# Designing a minibinder against a CENP-V/GFA domain protein

The target is a CENP-V/GFA domain-containing protein from Gammaproteobacteria.

Target sequence: MKFPITGGCLCGAVRYEIGAKPVRMVNCHCRTCQKSSGSPYMALLFVPASALKVDGNYREFPTVAASGNTVYRAFCPQCGTPLFGRNSAFTQLRPVAAMSLDDPDLYRPELDMWVADAPSWDLMNPGLPKYPGNFWQTAD

Starting binder sequence: LNLAKMPPGEPMFYFEVRYEEIKYLWSEGMSKSELEAAIQEVLDQIDKYLSPNYPDAIDMKRRLNELLAEVRAQ

Folding the sequences together gives this model.
């Protein structure tokens, strides 16, 4: 894998570089990801926050989770492309919308999470592990 | 970040994030002493929160100790 991994929004106003190997690549089927993407799931790369460098002005939309943490979803205010996020509970981690990568073939999904929210027509790769909620919150 | 709130089924996710972060910070010029401290912090957290017999913990500790040796040799 060659660094930096690059991406950006549809109109080019927001660009980013990823300087570190993604820790996980996951399909998130939660209702918030459905609404923010307009798709049955969002393809997510999880990267160290320090390794994500952004150029351009993006806007964030906050959602307060039941745990009390805030999830911020960043998007381009010109074209609406979802780009990346941050979670107040895991400040060292940045989810990145994998379909905003310049090379979408770098995405290799490892699992499906939040499958409890998936609509009945959401067909998934049966060879991937399935998590009803977050893959890191199995017995909270 | 509060490790006591990490889900029991995926505690390795946090440690993997820290491992990749340390490698990135090293490539960006973080000092030897800061890198050693960061690596040791993660090793200590693994010992605090995971069984010493958990295979993924053993492997992460091996990788972190290899990284520590490389940092010390620079």
């Amino acid at each position: 894998m060659k660094f930096p991994i690059t991406g950006g929004c549809l109109c080019g106003a927001v660009r980013y570089e990823i300087g570190a190997k993604p820790v996980r690549m996951v399909n998130c089927h939660c209702r918030t990801c459905q609404k923010s993407s307009g798709s049955p799931y969002m393809a997510l790369l999880f990267v160290p926050a320090s390794a994500l460098k952004v150029d351009g002005n993006y806007r964030e939309f906050p959602t307060v989770a039941a745990s009390g943490n805030t999830v911020y979803r960043a998007f381009c205010p010109q074209c609406g492309t979802p780009l990346f996020g941050r979670n107040s509970a895991f400040t060292q981690l940045r989810p990145v919308a994998a379909m905003s990568l310049d090379d979408p073939d770098l995405y290799r999904p490892e699992l499906d999470m939040w499958v409890a929210d998936a609509p009945s027509w959401d067909l998934m790769n049966p060879g991937l592990p399935k998590y009803p909620g977050n893959f890191w919150q199995t017995a909270d | 970040l509060n490790l006591a709130k990490m889900p029991p089924g995926e505690p390795m996710f946090y440690f993997e994030v820290r491992y990749e972060e340390i490698k990135y910070l090293w490539s960006e010029g973080m000092s030897k002493s800061e890198l050693e401290a960061a690596i040791q912090e993660v090793l200590d957290q693994i010992d605090k929160y995971l069984s010493p017999n958990y295979p993924d913990a053993i492997d992460m500790k091996r990788r972190l100790n290899e990284l520590l040796a490389e940092v010390r040799a620079q």

Nothing here is measured in a lab: every structure and every outcome is a computed prediction.

## Variant 1

Gain, loss or no change from p.Tyr14Leu in the starting binder?

Prediction: Gain. On the binder's first helix, Tyr14 only grazes target Gln92, whereas leucine rests against target Phe90. Binder Val17 also trades target Gln92 for Pro48 and Leu93. The smaller side chain may help the helix settle onto this nonpolar patch. This variant becomes the baseline, the best design so far, on which the next change is made.

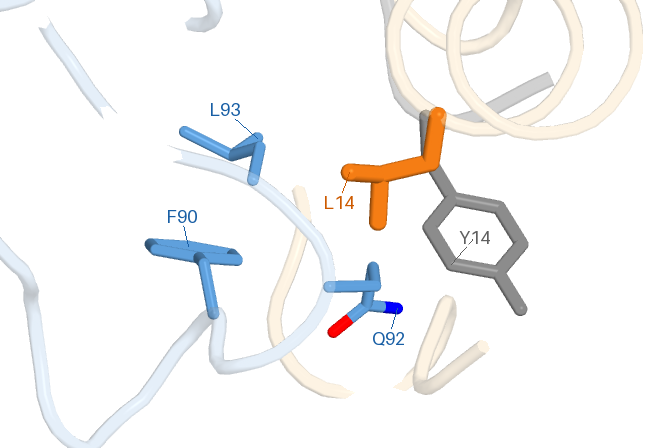
The p.Tyr14Leu change beside target Phe90, Gln92 and Leu93, with the old side chain gray, the new one orange and target residues blue. These views use one predicted model apiece and draw its polar contacts as dashes; the text goes by what most predictions agree on, which may be fewer bonds.

## Variant 2

Can we order p.Val17Met without worrying about losing binding?

Prediction: No, binding likely drops sharply. Binder Val17, on the first helix, nestles among target Val23, Pro48 and Leu93. With methionine, the binder cannot be placed reliably. Both side chains are hydrophobic, so the longer one may simply lack room. Val17 stays.

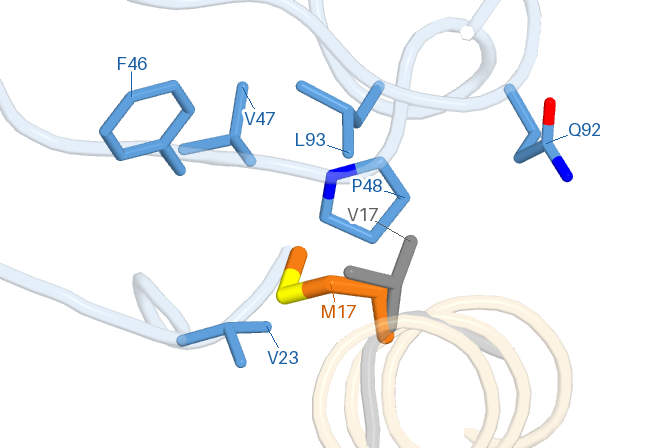
The p.Val17Met variant laid onto the earlier pose, near target Val23, Pro48 and Leu93.

## Variant 3

Is p.Glu16Lys something we would regret ordering?

Prediction: Probably; modelled binding gets worse. Glu16, on the binder's first helix, forms a salt bridge with target Arg24. Lysine puts a positive charge beside that arginine, and the binder shifts position. Replacing attraction with repulsion is the likely cost, and the baseline keeps Glu16.

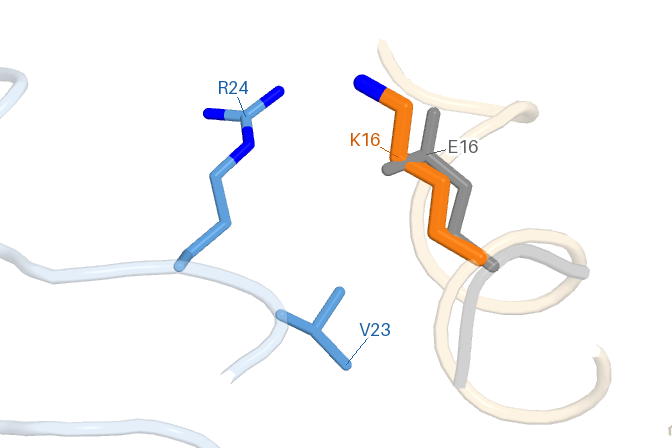
The p.Glu16Lys change beside target Val23 and Arg24.

## Variant 4

How does binding shift, if at all, with p.Glu10Asp, p.Val17Ala, p.Glu21Gln and p.Glu28Ile together?

Prediction: Computed binding shifts far downward. In the baseline, binder Glu10 and Glu28 form salt bridges with target Arg24 and Lys53, respectively. Binder Val17 occupies a nonpolar patch, and binder Glu21 hydrogen-bonds to target Ser50. The variant has no dependable pose. Lost packing or charge pairing could contribute, but no single change can be blamed, and none is kept.

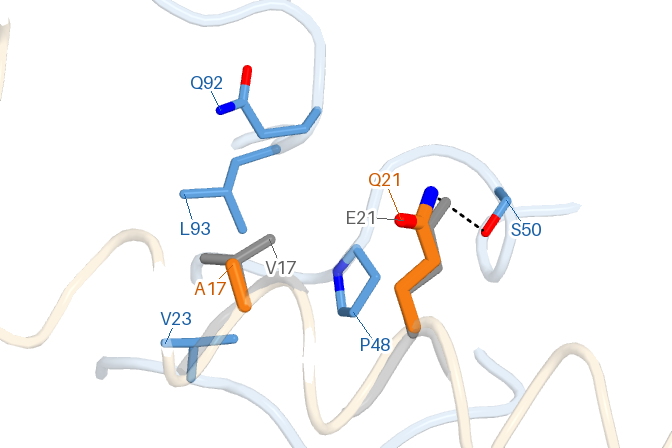
The p.Val17Ala and p.Glu21Gln changes near target Val23, Pro48, Ser50 and Leu93.

## Variant 5

Is p.Gly9Arg a gain-of-affinity substitution?

Prediction: Yes, predicted affinity improves. Gly9, in the binder's N-terminal loop, hardly reaches target Trp136. Arginine lies against target Tyr131 and Trp136 and hydrogen-bonds to the backbone of Phe135. Next door, binder Glu10 gains a contact with target Phe90 and a backbone hydrogen bond with Trp136. Arginine can both lie along aromatic rings and donate hydrogen bonds, which may anchor the loop. Arg9 joins the baseline.

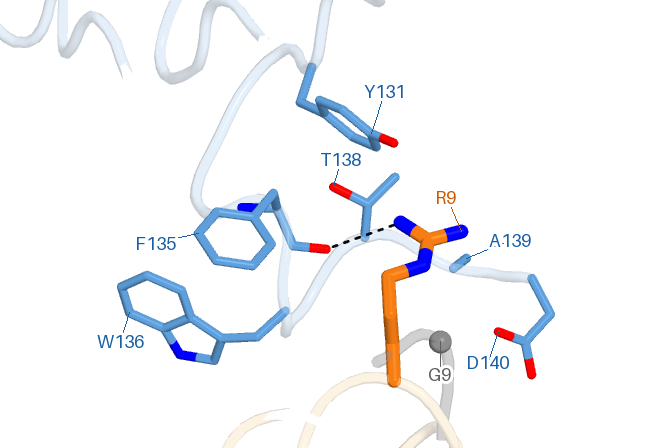
The p.Gly9Arg change with target Tyr131, Phe135 and Trp136.

## Variant 6

Gain, loss or no change from p.Leu14Tyr?

Prediction: Loss. Restored to the binder's first helix, tyrosine keeps leucine's contact with target Phe90 and adds Gln92. Binder Leu1 and Phe13 also reach target Phe90, while binder Glu10 leaves it. These contacts do not explain the drop, but the result agrees with variant 1, and Leu14 remains in the baseline.

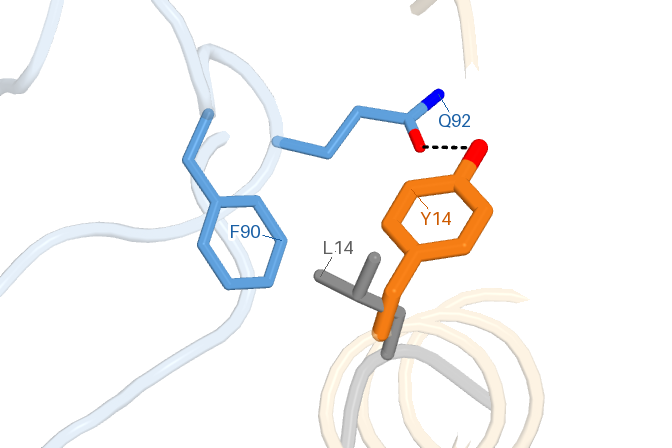
The p.Leu14Tyr change beside target Phe90 and Gln92.

## Variant 7

Can we order p.Phe13Ser and expect to keep binding?

Prediction: No, binding is expected to fall steeply. From the first helix, binder Phe13 fits among target Val23, Arg24, Phe46, Leu93, Phe135 and Trp136. Small, polar serine probably leaves this largely hydrophobic pocket unfilled, and no trustworthy complex emerges. Phe13 is retained.

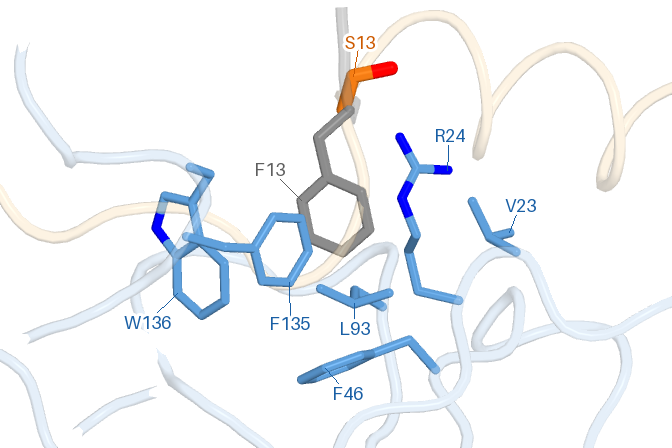
The p.Phe13Ser variant laid onto the earlier pose, among target Phe46, Leu93, Phe135 and Trp136.

## Variant 8

As far as binding goes, would we regret p.Arg9Lys?

Prediction: Probably; computed binding weakens. Lysine in the binder's loop only brushes target Thr138, giving up arginine's contacts with Tyr131 and Trp136 and its hydrogen bond to Phe135. Both residues are positive, so arginine's flat guanidinium group seems to offer something beyond charge. Arg9 stays.

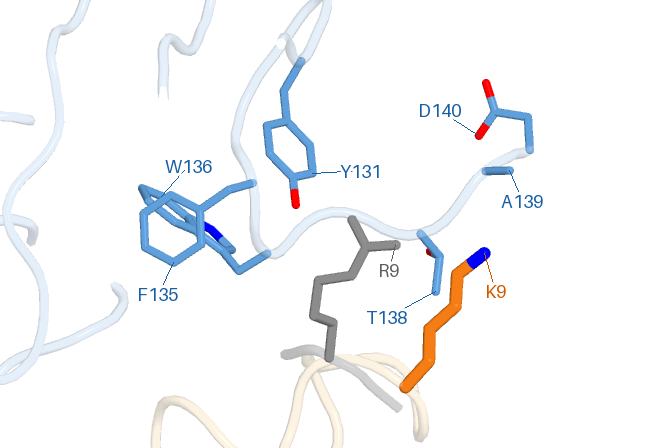
The p.Arg9Lys change near target Tyr131, Phe135, Trp136 and Thr138.

## Variant 9

Can you tell how binding shifts, if at all, with p.Glu10Asp?

Prediction: Modelled binding stays about level. In this baseline, the binder's loop residue Glu10 touches target Phe90 and Trp136, with a backbone hydrogen bond to the latter. With the shorter aspartate the pose moves, giving a salt bridge to target Arg24 and backbone bonds to Phe135 and Gln137. The loop appears to exchange one workable arrangement for another. The change is not carried forward.

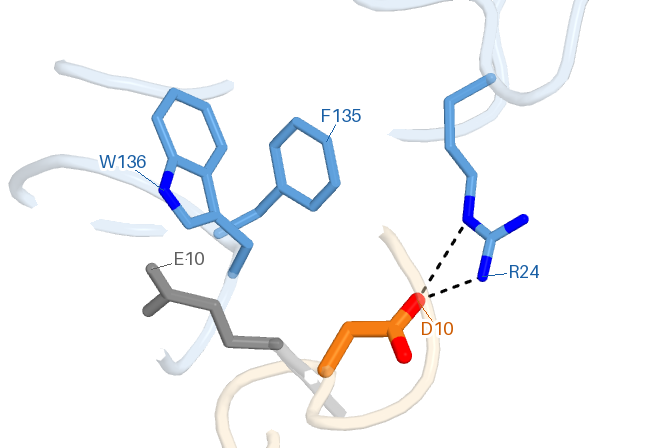
The p.Glu10Asp change near target Arg24, Phe135 and Trp136, with the old binder laid onto the new pose.

## Variant 10

Do p.Leu1Ile, p.Pro7Asn, p.Leu14Tyr and p.Ala38Lys together bring a gain of affinity?

Prediction: Yes, modelled affinity improves. Binder Leu1 has no stable partner, but Ile1 meets target Phe90 and forms a backbone hydrogen bond with Ala89. Binder Pro7 only skims the target's C-terminal stretch, whereas Asn7 lies along Phe135, Trp136 and Gln137, hydrogen-bonding to the backbone at Phe135 and Trp136. Binder position 14 touches target Phe90 either way, and position 38, on the second helix, has no steady contact before or after.

Elsewhere, binder Lys5 gains hydrogen bonds to target Thr138, and binder Glu10 pairs with target Arg24, though binder Arg9 and Glu10 lose contacts with target Trp136. Asparagine supplies a backbone NH and a side-chain amide that proline lacks, which may suit the loop, but no change can be credited separately. All four enter the baseline.

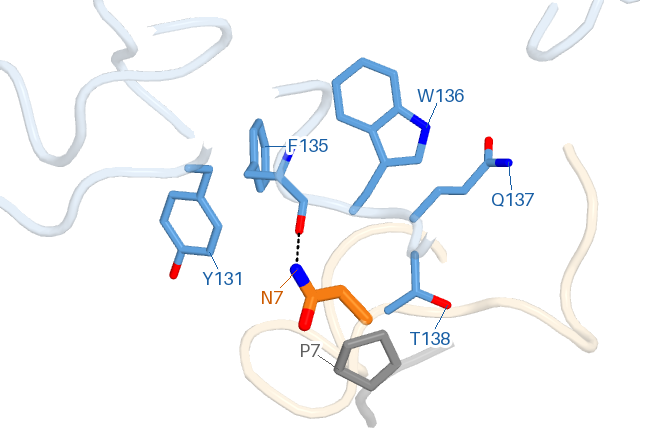
The p.Pro7Asn change beside target Phe135, Trp136 and Gln137, with the old binder laid onto the new pose.

## Variant 11

Gain, loss or no change from p.Glu10Leu?

Prediction: A large loss. Binder Glu10 now pairs with target Arg24, hydrogen-bonds to Tyr131 and touches Phe135. Leucine, whose side chain can make neither polar interaction, merely grazes target Phe90. The pose shifts and binder Ile1 and Lys5 lose backbone bonds to the target, suggesting that the acid helps position the whole loop. Glu10 stays.

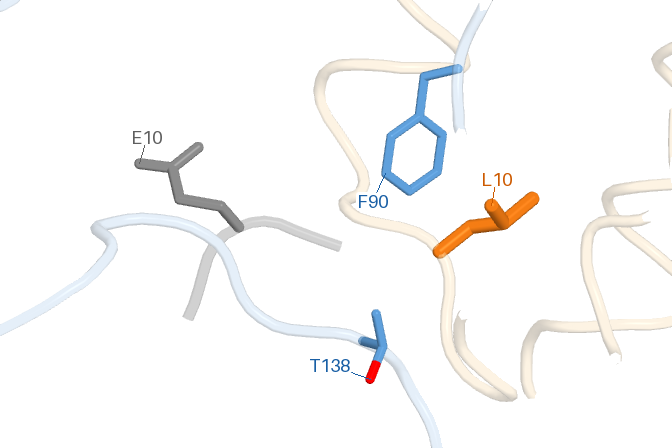
The p.Glu10Leu change near target Phe90 and Thr138, with the old binder laid onto the new pose.

## Variant 12

Can we order p.Phe13Tyr without putting binding at risk?

Prediction: No, binding likely drops a long way. Binder Phe13 is surrounded by target residues including Phe46, Phe90, Leu93, Phe135 and Trp136. Tyrosine adds only a hydroxyl, yet the binder's placement becomes uncertain. The pocket may offer that group neither space nor a hydrogen-bond partner. The baseline keeps phenylalanine.

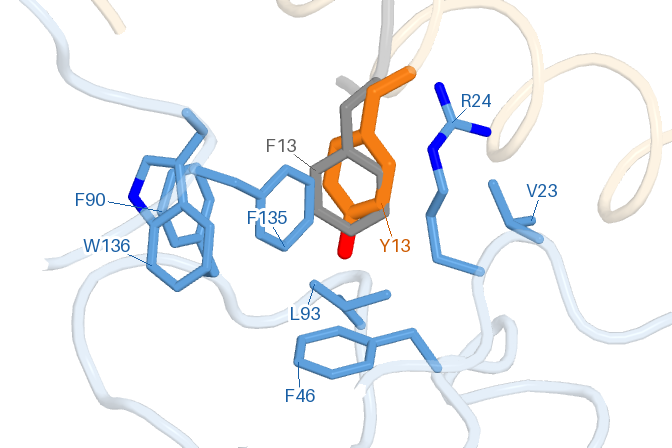
The p.Phe13Tyr change among target Phe46, Phe90, Leu93, Phe135 and Trp136.

## Variant 13

Is p.Arg9Phe an order we would regret?

Prediction: Probably; predicted binding gets much worse. Binder Arg9 leans on target Tyr131, while phenylalanine finds no lasting partner. Along the same loop, Lys5 loses its bonds to target Thr138 and Asn7 its packing against target Phe135. A flat ring apparently cannot replace arginine's long, polar side chain, so Arg9 remains.

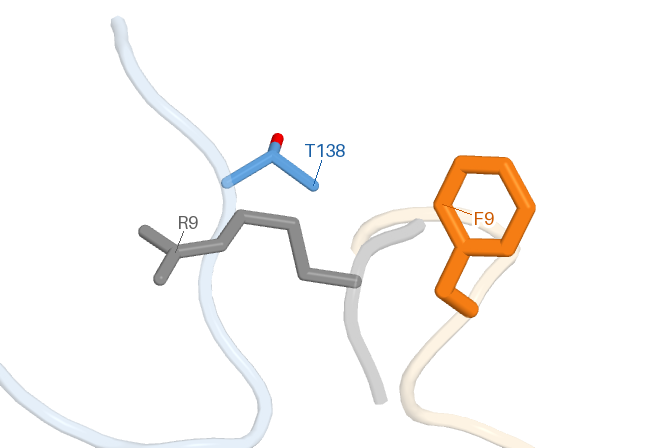
The p.Arg9Phe change near target Thr138, with the old binder laid onto the new pose.

## Variant 14

Which way does binding move, if at all, with p.Glu10Lys?

Prediction: Computed binding moves sharply downward. The binder's loop loses glutamate's salt bridge to target Arg24 and hydrogen bond to Tyr131, and lysine makes only glancing contact with Tyr131, Phe135 and Trp136. With aspartate tolerated in an earlier baseline and leucine costly, negative charge looks like the important feature. Glu10 is kept.

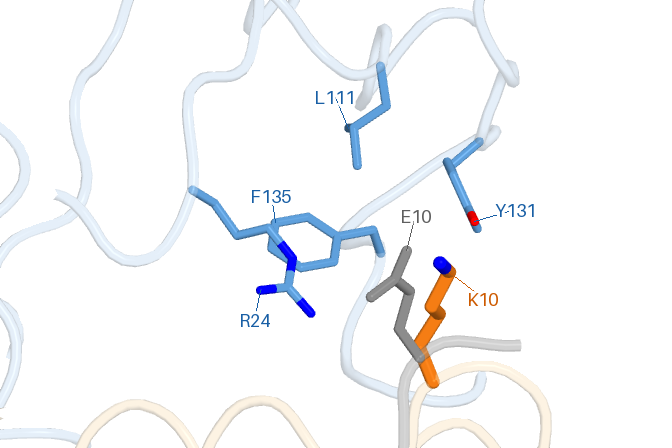
The p.Glu10Lys change beside target Arg24, Leu111, Tyr131 and Phe135.

## Variant 15

Is p.Arg9Gly a gain-of-affinity change?

Prediction: No, it greatly reduces predicted affinity. Glycine gives up arginine's contact with target Tyr131, and binder Asn7 loses its hydrogen bonds to target Phe135 and Trp136. Without a side chain here, the loop is probably more flexible and less well anchored. This mirrors variant 5, and Arg9 stays.

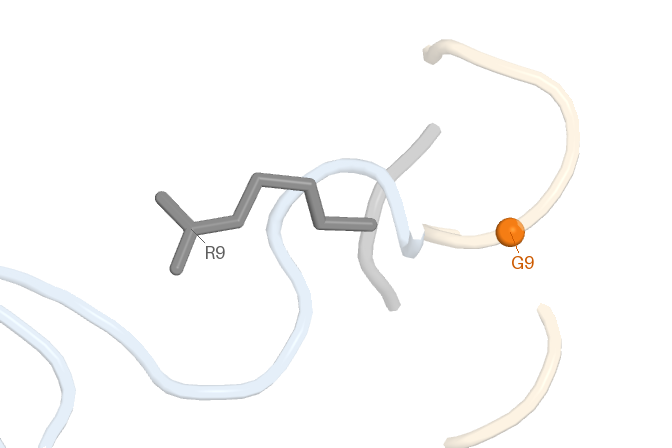
The p.Arg9Gly change, with the old binder laid onto the new pose and no target residue close enough to draw.

## Variant 16

Gain, loss or no change from combining p.Ile1Met, p.Asn7Thr, p.Arg18Val and p.Glu28Pro?

Prediction: A large loss. In the binder's loop, Ile1 and Asn7 hydrogen-bond to the target's backbone. On its first helix, Arg18 touches target Gln92 and Glu28 pairs with target Lys53. None of the replacements holds a steady contact, and proline may also disturb the helix. The individual costs cannot be separated, and the baseline is unchanged.

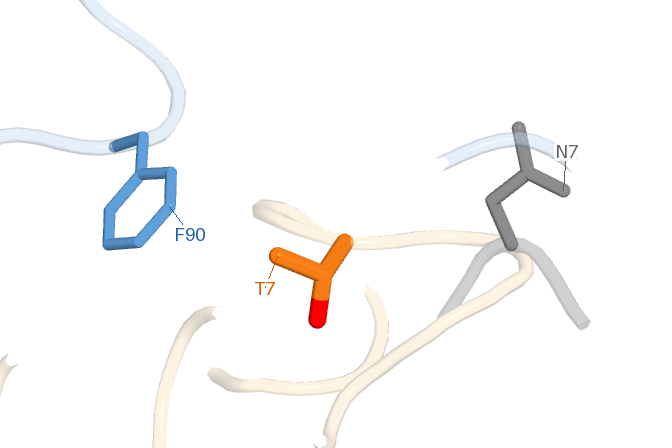
The p.Asn7Thr change near target Phe90, with the old binder laid onto the new pose.

## Variant 17

Can we order p.Leu25Tyr with no worry about binding?

Prediction: No, binding is expected to drop heavily. Either side chain, late in the binder's first helix, touches target Ser50, so the local contacts do not explain the result. The losses appear far away, where binder Asn7 loses packing against target Phe135, and binder Arg9 and Glu10 against target Tyr131. Leu25 stays.

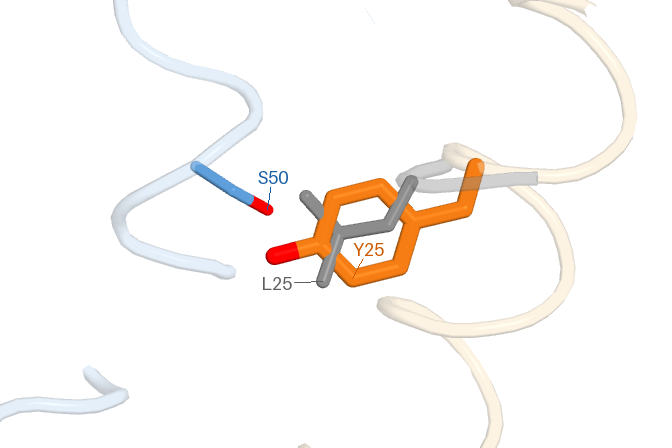
The p.Leu25Tyr change beside target Ser50.

## Variant 18

Would we regret ordering p.Arg9Trp?

Prediction: Probably; modelled binding is far weaker. Tryptophan in the binder's loop meets target Phe135 in place of arginine's partner, Tyr131. The pose shifts, and binder Ile1 and Lys5 lose their hydrogen bonds to target Ala89 and Thr138. Accommodating the bulky ring may pull the loop out of line. The baseline keeps Arg9.

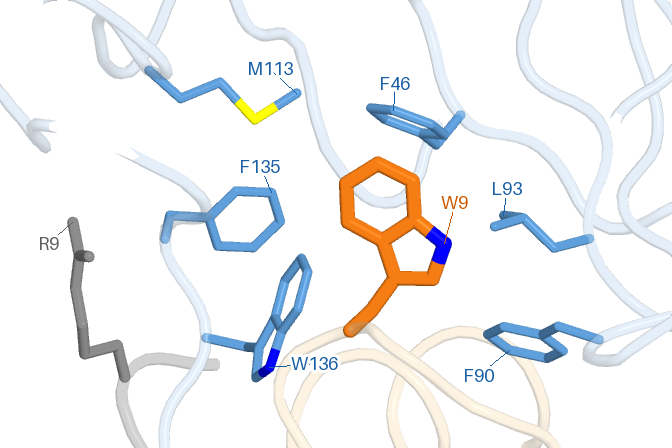
The p.Arg9Trp change near target Phe90, Phe135 and Trp136, with the old binder laid onto the new pose.

## Variant 19

Is p.Tyr24Ala a gain-of-affinity substitution?

Prediction: No, computed affinity falls steeply. Tyr24, on the binder's first helix, covers target Gly19, Ala20, Ser50 and Ala51 and hydrogen-bonds to Lys53. Alanine only brushes target Gln92, and binder Phe13 loses touch with target Val23. The broad ring probably secures this end of the helix over a patch of small residues. Tyr24 is retained.

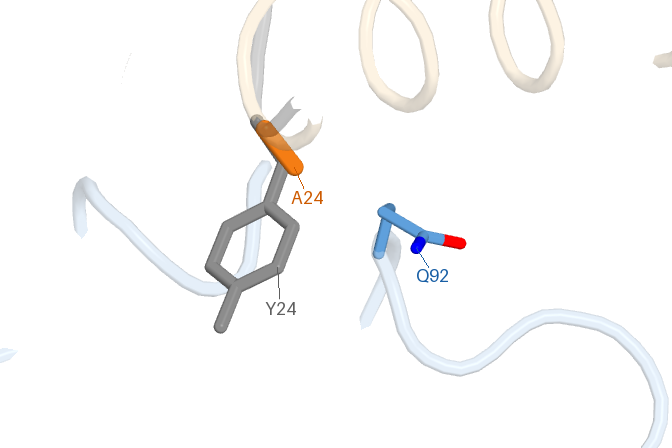
The p.Tyr24Ala change near target Gln92, with the old binder laid onto the new pose.

## The resulting design

The best design overall is variant 10, predicted to bind far better than the start, with a confidently modelled interface. It carries p.Leu1Ile, p.Pro7Asn, p.Gly9Arg and p.Ala38Lys, and position 14 is back to tyrosine.

Final binder sequence: INLAKMNPREPMFYFEVRYEEIKYLWSEGMSKSELEAKIQEVLDQIDKYLSPNYPDAIDMKRRLNELLAEVRAQ

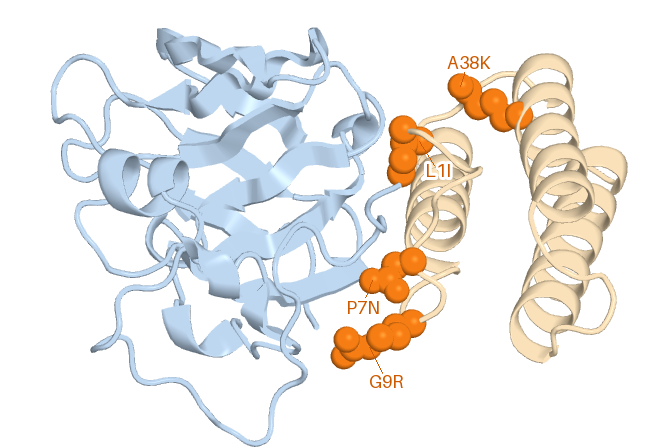
The whole final complex, with the target pale blue, the binder pale orange and side chains that differ from the start as orange spheres.

## What does this target want from a binder?

On the binder's first helix, the predictions favor phenylalanine at 13 for the target's aromatic pocket, compact valine at 17, tyrosine at 24 and leucine over tyrosine at 25. They favor glutamate at 16, facing target Arg24. Binder Glu28 pairs with target Lys53, though it is never changed alone. At binder position 14, leucine beats tyrosine in both direct comparisons, even though the best design carries tyrosine.

In the binder's loop, the predictions favor arginine at 9, beside target Tyr131, and an acid at 10, near target Arg24. Hydrogen bonds to the target's backbone between Phe135 and Thr138 also appear helpful, although binder Asn7, like Ile1, is supported only as part of a group of changes.

The predictions argue against lysine at binder positions 10 and 16, leucine at 10, serine or tyrosine at 13, methionine at 17, alanine at 24, and glycine, lysine or a large aromatic side chain at 9.